# Mutations in a nanobody designed against a putative Se/S carrier protein-like domain

The target is the putative Se/S carrier protein-like domain-containing protein from Halanaerobiales.

Target sequence: MFEEEYKLIVFDSTHHSLTAEDILKDAGYKIMMVPVLPEISADCGIAIKLEKQVKTTKLLGKLNKKGIELAGLYQVLVEKKEKKIKRLD

Starting nanobody, numbered sequentially along the chain: QLQLVESGGGLVQAGGSMRLSCAASRNIVNNIMGWHRQAPGKQRELVAKIFESYARYADSVKGRFTISRDNTKNTVYLQMNSLKVEDTAVYYCAARPLGSPETYWGQGTQVTVSS

Predicted starting complex, target first:
Amino acid sequence: MFEEEYKLIVFDSTHHSLTAEDILKDAGYKIMMVPVLPEISADCGIAIKLEKQVKTTKLLGKLNKKGIELAGLYQVLVEKKEKKIKRLD
Amino acid sequence: QLQLVESGGGLVQAGGSMRLSCAASRNIVNNIMGWHRQAPGKQRELVAKIFESYARYADSVKGRFTISRDNTKNTVYLQMNSLKVEDTAVYYCAARPLGSPETYWGQGTQVTVSS
């Protein structure tokens, strides 16, 4: 059992991250804006953190309908201060 | 605790311009900074937000308002041009640190646009 499990949405630009925040908040999703993990990208930027149980199919459809494509969707598992990162898309 | 102090509000004629400032008590680099406003009897609404050089605006202010930041002064600005009576509100500065659920708010500054 991991100490923490969550999903991350990573975007190709900060502009898309800020736009996606508005779309997802308006749709009622519980989200947190977080730094992109250095293990995923050396570039600075913002990712969107979701709780592990959030189903992403409809969420991604809403973003795609607004012209926002992801750089990636990831599962993050944390145990003993170590992170295991798995790309989901 | 991050403290935010707005300044620059006041009375302005419709069609005029005004610049708001928001001074932060510490570094704002890892914060999404924003301006919100609340007119009498209405809910507080997002006006603009910025992270690094990337900004987003409410549709009602696009092309008229510009948000900017100076990280060396820990200050965020809102340049408001072509002001309308409908822009009359208390304007609040907001700071949201990445990775935190917290939003820090300033005390607000009144902007009144007269016809």

All structures and binding outcomes described here are computed, and none comes from an experiment.

## 1. P101G

P101G in CDR3 leaves predicted binding about the same, so the starting nanobody remains the baseline. Proline rests against target M32, whereas glycine only grazes it, suggesting that this small contact contributes little.

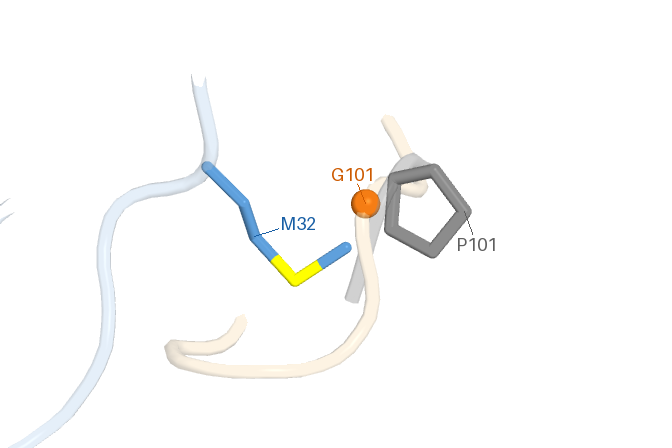
P101G beside target M32, with the old side chain in gray, the new one in orange and target residues in blue. Throughout, dashed lines are the polar contacts of just the one model drawn; some don't hold up in repeat predictions, and the text doesn't count them.

## 2. K49H/Y54I

Predicted binding is much weaker with the CDR2 pair K49H/Y54I. Histidine still touches target L18 but loses lysine's hydrogen bond to that residue's backbone and its salt bridges to target E21 and D22. Isoleucine preserves tyrosine's contacts with target T14 and H15. A shorter, mostly neutral histidine plausibly suits this acidic helix poorly, although neither mutation is tested alone.

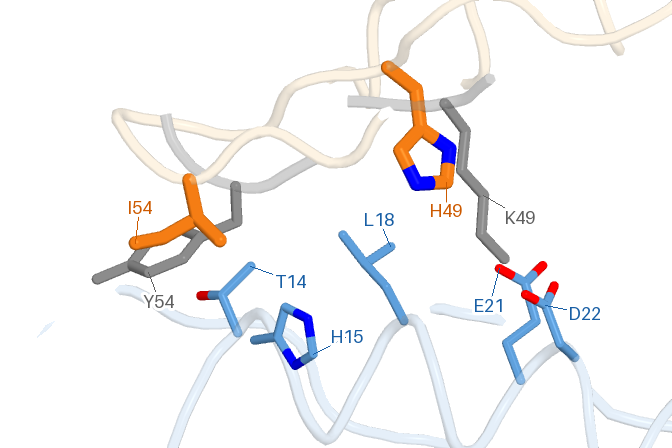
K49H/Y54I with target T14, H15, L18, E21 and D22.

## 3. R56M

The CDR2 mutation R56M is predicted to destabilize the complex. Methionine lies against target L18 and T19 as arginine does, but gives up the hydrogen bond to T19 and the salt bridge to target D22. Nonpolar contact alone appears insufficient here.

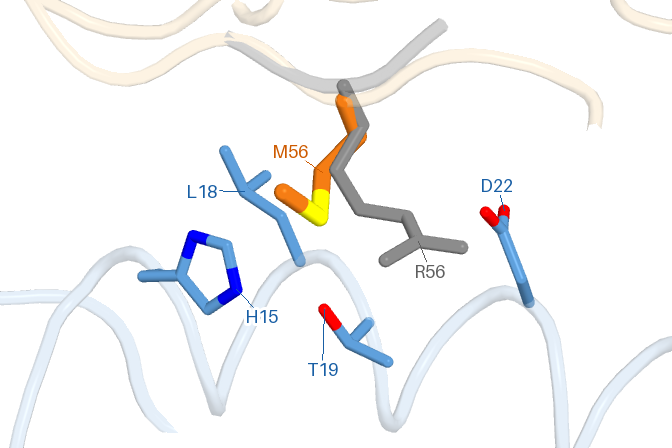
R56M with target H15, L18, T19 and D22.

## 4. Y54R

With Y54R in CDR2, the nanobody is less likely to bind, by the model. Tyrosine covers target T14 and H15, while arginine retains only T14. A flexible, charged side chain may fit this helical surface less well than the ring.

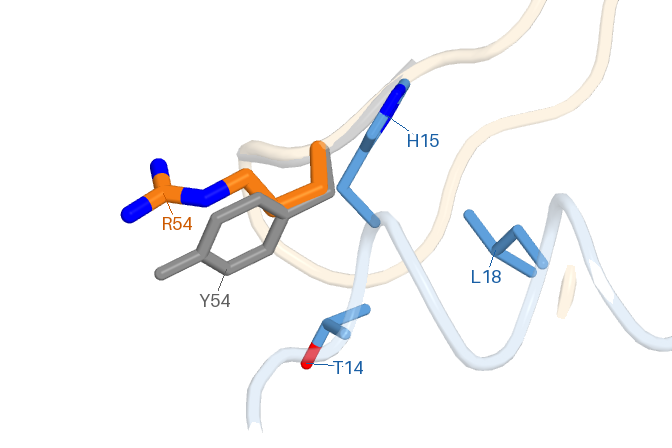
Y54R near target T14, H15 and L18.

## 5. G99F

G99F in CDR3 weakens predicted binding. Phenylalanine gains contacts with target M33, V34, P35 and I46, but glycine's backbone hydrogen bond to the M33 backbone disappears. Binder I32 also loses target M33 and I46, and binder K49 loses its hydrogen bond to target L18. The bulky ring seems to shift the nanobody at the expense of existing interactions.

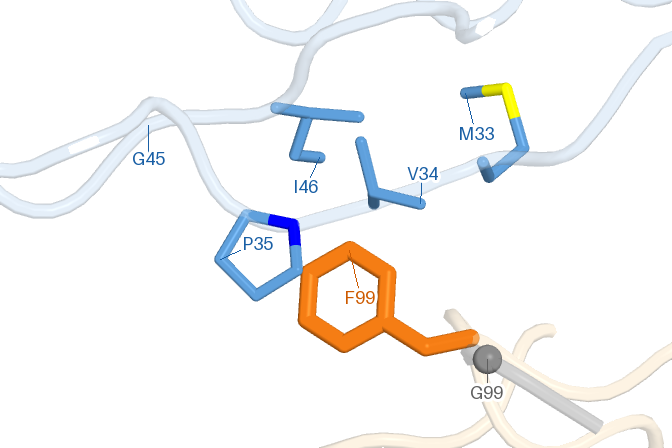
G99F with target M33, V34, P35, G45 and I46, the old binder superimposed on the new pose.

## 6. L98S

The candidate carrying L98S in CDR3 is far less likely to bind, by the model. Leucine spans a hydrophobic strand surface formed by target M33, V34, P35 and I46, of which serine reaches only P35. Lost nonpolar coverage probably outweighs gains elsewhere, including a hydrogen bond from binder E52 to target T14.

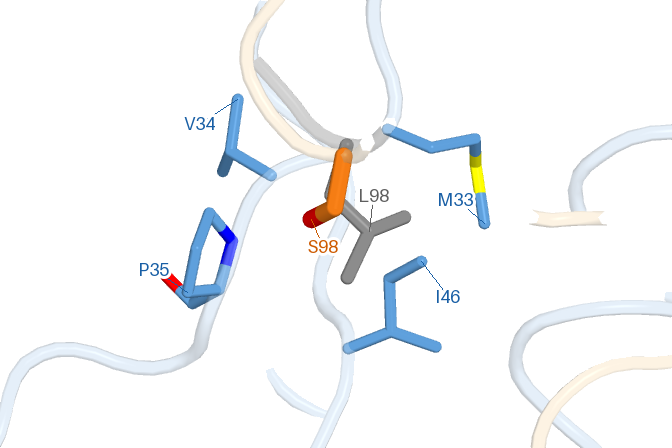
L98S against target M33, V34, P35 and I46.

## 7. I32M

Predicted binding is weaker after I32M in CDR1. The new methionine keeps contact with target L18 and M33 but not I46. Branched isoleucine may fit better where the target's helix and strands meet.

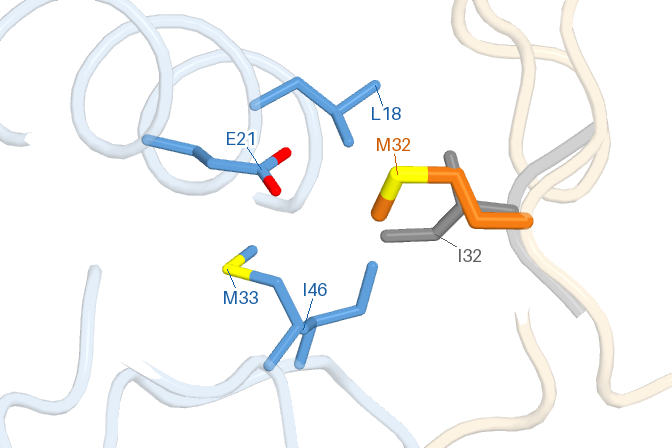
I32M with target L18, E21, M33 and I46.

## 8. F51R

F51R in CDR2 is predicted to destabilize the complex greatly. Arginine retains phenylalanine's contacts with target T14 and I46 and adds L18, while binder I32 loses target I46. The penalty may come from placing a charge against largely nonpolar residues without an acidic partner.

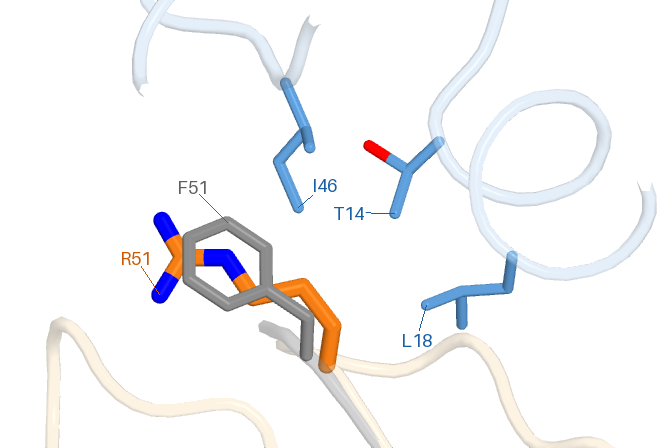
F51R beside target T14, L18 and I46.

## 9. Y54R/S100G

Combining CDR2 and CDR3 mutations in Y54R/S100G makes predicted binding much weaker. R54 again loses target H15, and binder position 100 only brushes target M32 as either serine or glycine. The decline exceeds that of Y54R alone, suggesting an added cost from S100G that the contacts do not explain.

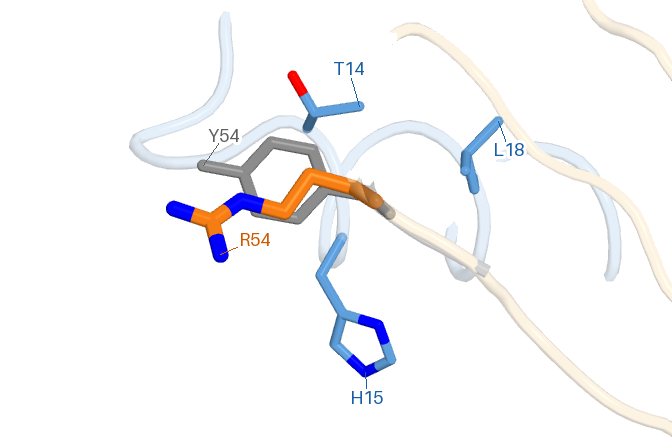
Y54R with target T14, H15 and L18.

## 10. I32F/L98K

By the model, I32F/L98K makes binding far less likely. In the baseline, binder I32 and L98 share target M33 and I46, but the candidate cannot be placed reliably, so its contacts are unknown. Extra bulk, a new charge or both could disrupt this hydrophobic region.

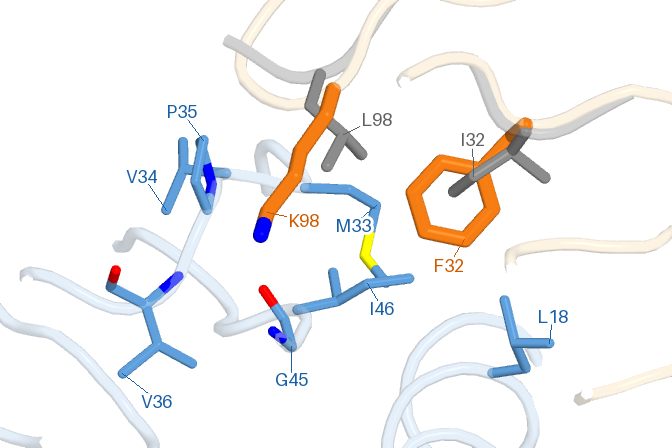
I32F/L98K superimposed on the baseline pose, near target L18, M33, V34, P35 and I46.

## 11. A55L

A55L in CDR2 sharply weakens predicted binding. Both alanine and leucine make only glancing contact with target H15, but binder F51 loses target T14 and binder R56 loses target L18. The larger side chain may disturb its own loop, though direct contacts do not account for so large an effect.

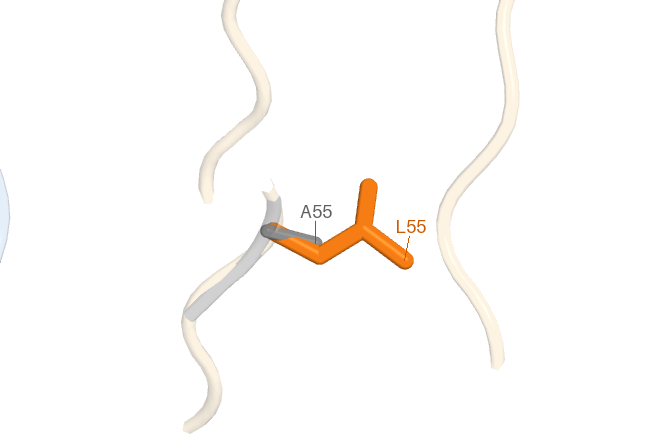
A55L, with no target residue near enough to be drawn.

## 12. K49H/L98M

The pair K49H/L98M is predicted to destabilize the complex severely. It alters both the lysine that pairs with target E21 and D22 and the leucine that covers the target's strands. The model finds no dependable arrangement for this candidate, leaving its contacts and each mutation's share unresolved.

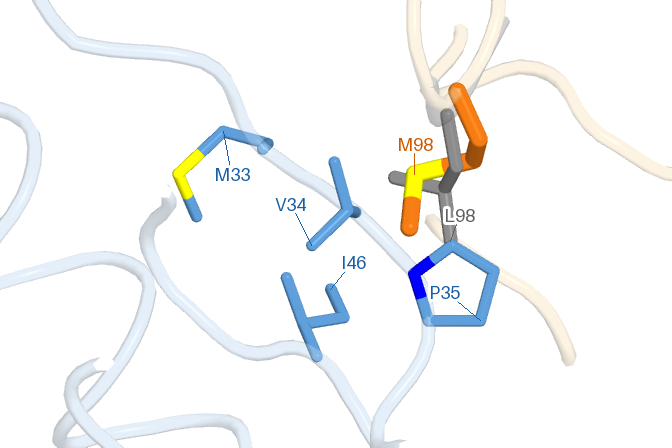
L98M with target M33, V34, P35 and I46.

## 13. K49R

With K49R, predicted binding is much weaker. Arginine preserves the salt bridges to target E21 and D22 and the hydrogen bond to the target L18 backbone. However, neither it nor binder I32 now packs against L18. Positive charge alone thus seems insufficient, and lysine's slimmer tip may permit a closer fit.

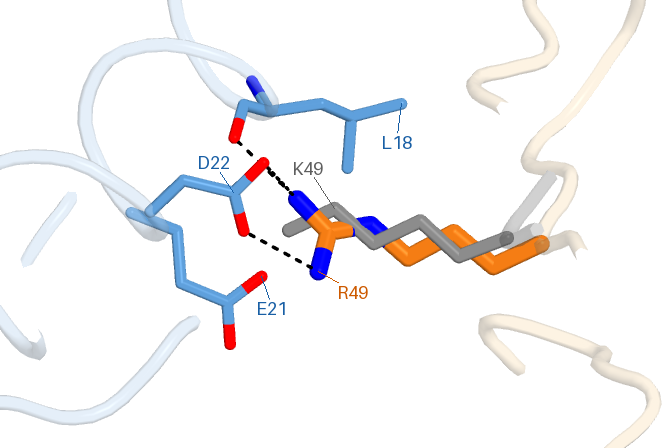
K49R facing target L18, E21 and D22.

## 14. R96E

With R96E in CDR3, predicted binding is stronger, and this candidate becomes the baseline. Arginine forms a salt bridge with target E21 while lying near the like charge of target K25. Glutamate reverses this, pairing with K25 while lying near E21, and binder F51 loses target T14. Because binder K49 already engages E21, pairing with K25 may balance the local charges better.

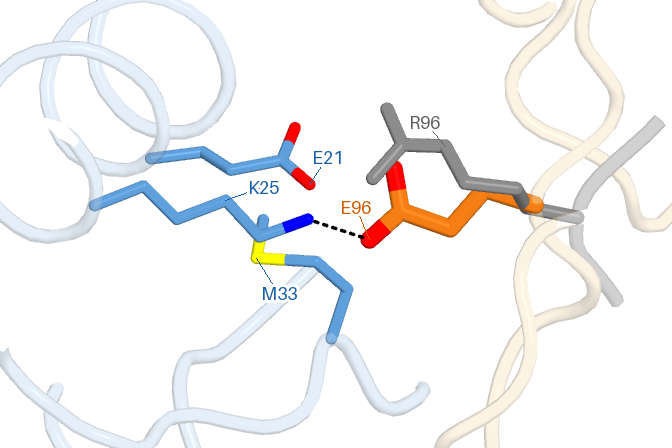
R96E with target E21, K25 and M33.

## 15. I32T/G99A

Adding I32T/G99A to the R96E baseline makes the nanobody much less likely to bind, by the model. Threonine gives up isoleucine's contacts with target M33 and I46 and scarcely reaches L18, whereas alanine keeps the backbone hydrogen bond to M33. Lost hydrophobic contact is a plausible cause, but a cost from G99A cannot be excluded.

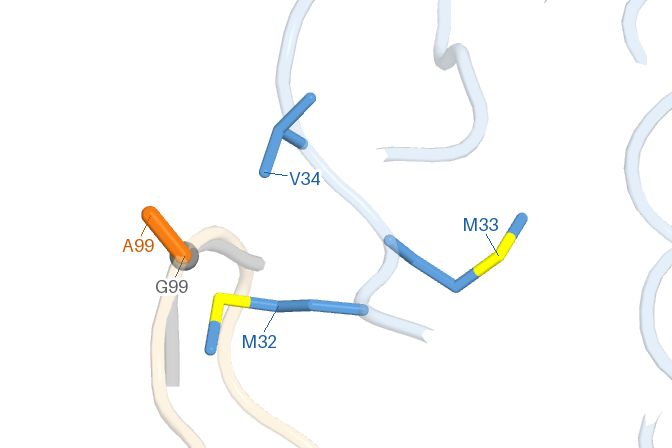
G99A alongside target M32, M33 and V34.

## 16. Y54V/P101W

Adding Y54V/P101W to the R96E baseline is predicted to stabilize the complex, and both mutations are retained. Valine contacts target T14 and H15, where this baseline's tyrosine contacts only T14. Tryptophan extends proline's contact with target M32 to K30, I31 and E51. Binder F51 regains target T14, while binder I32 loses target I46. The broad indole ring may help by covering more surface, but neither mutation's contribution is isolated.

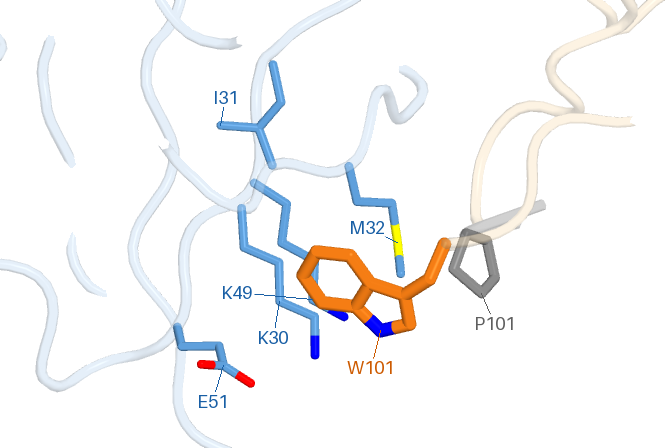
P101W with target K30, I31, M32, K49 and E51.

## Final design and predicted preferences

The best design overall is Y54V/R96E/P101W, which has a confidently modelled interface and stronger predicted binding than the starting nanobody.

Final sequence: QLQLVESGGGLVQAGGSMRLSCAASRNIVNNIMGWHRQAPGKQRELVAKIFESVARYADSVKGRFTISRDNTKNTVYLQMNSLKVEDTAVYYCAAEPLGSWETYWGQGTQVTVSS

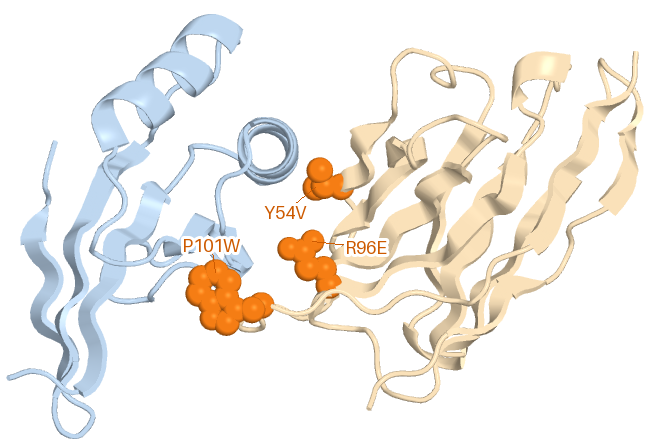
The final complex, with the target in pale blue, the binder in pale orange and the mutated side chains as orange spheres.

Along the target's helix, the predictions favor complementary charges with a close fit: binder K49 against E21 and D22, R56 against T19 and D22, and E96 against K25. Over target L18 and the neighboring strands, they favor hydrophobic binder residues I32, F51 and L98, with G99 bonding to the target M33 backbone. Compact V54 and aromatic W101 are favored as a pair.

The predictions argue against polar or charged replacements in the binder's hydrophobic cluster, arginine at position 54, loss of the polar tip at 56, and bulky residues at 55 or 99. Even the conservative mutations I32M and K49R weaken predicted binding, suggesting that this target selects for side-chain shape as well as chemistry.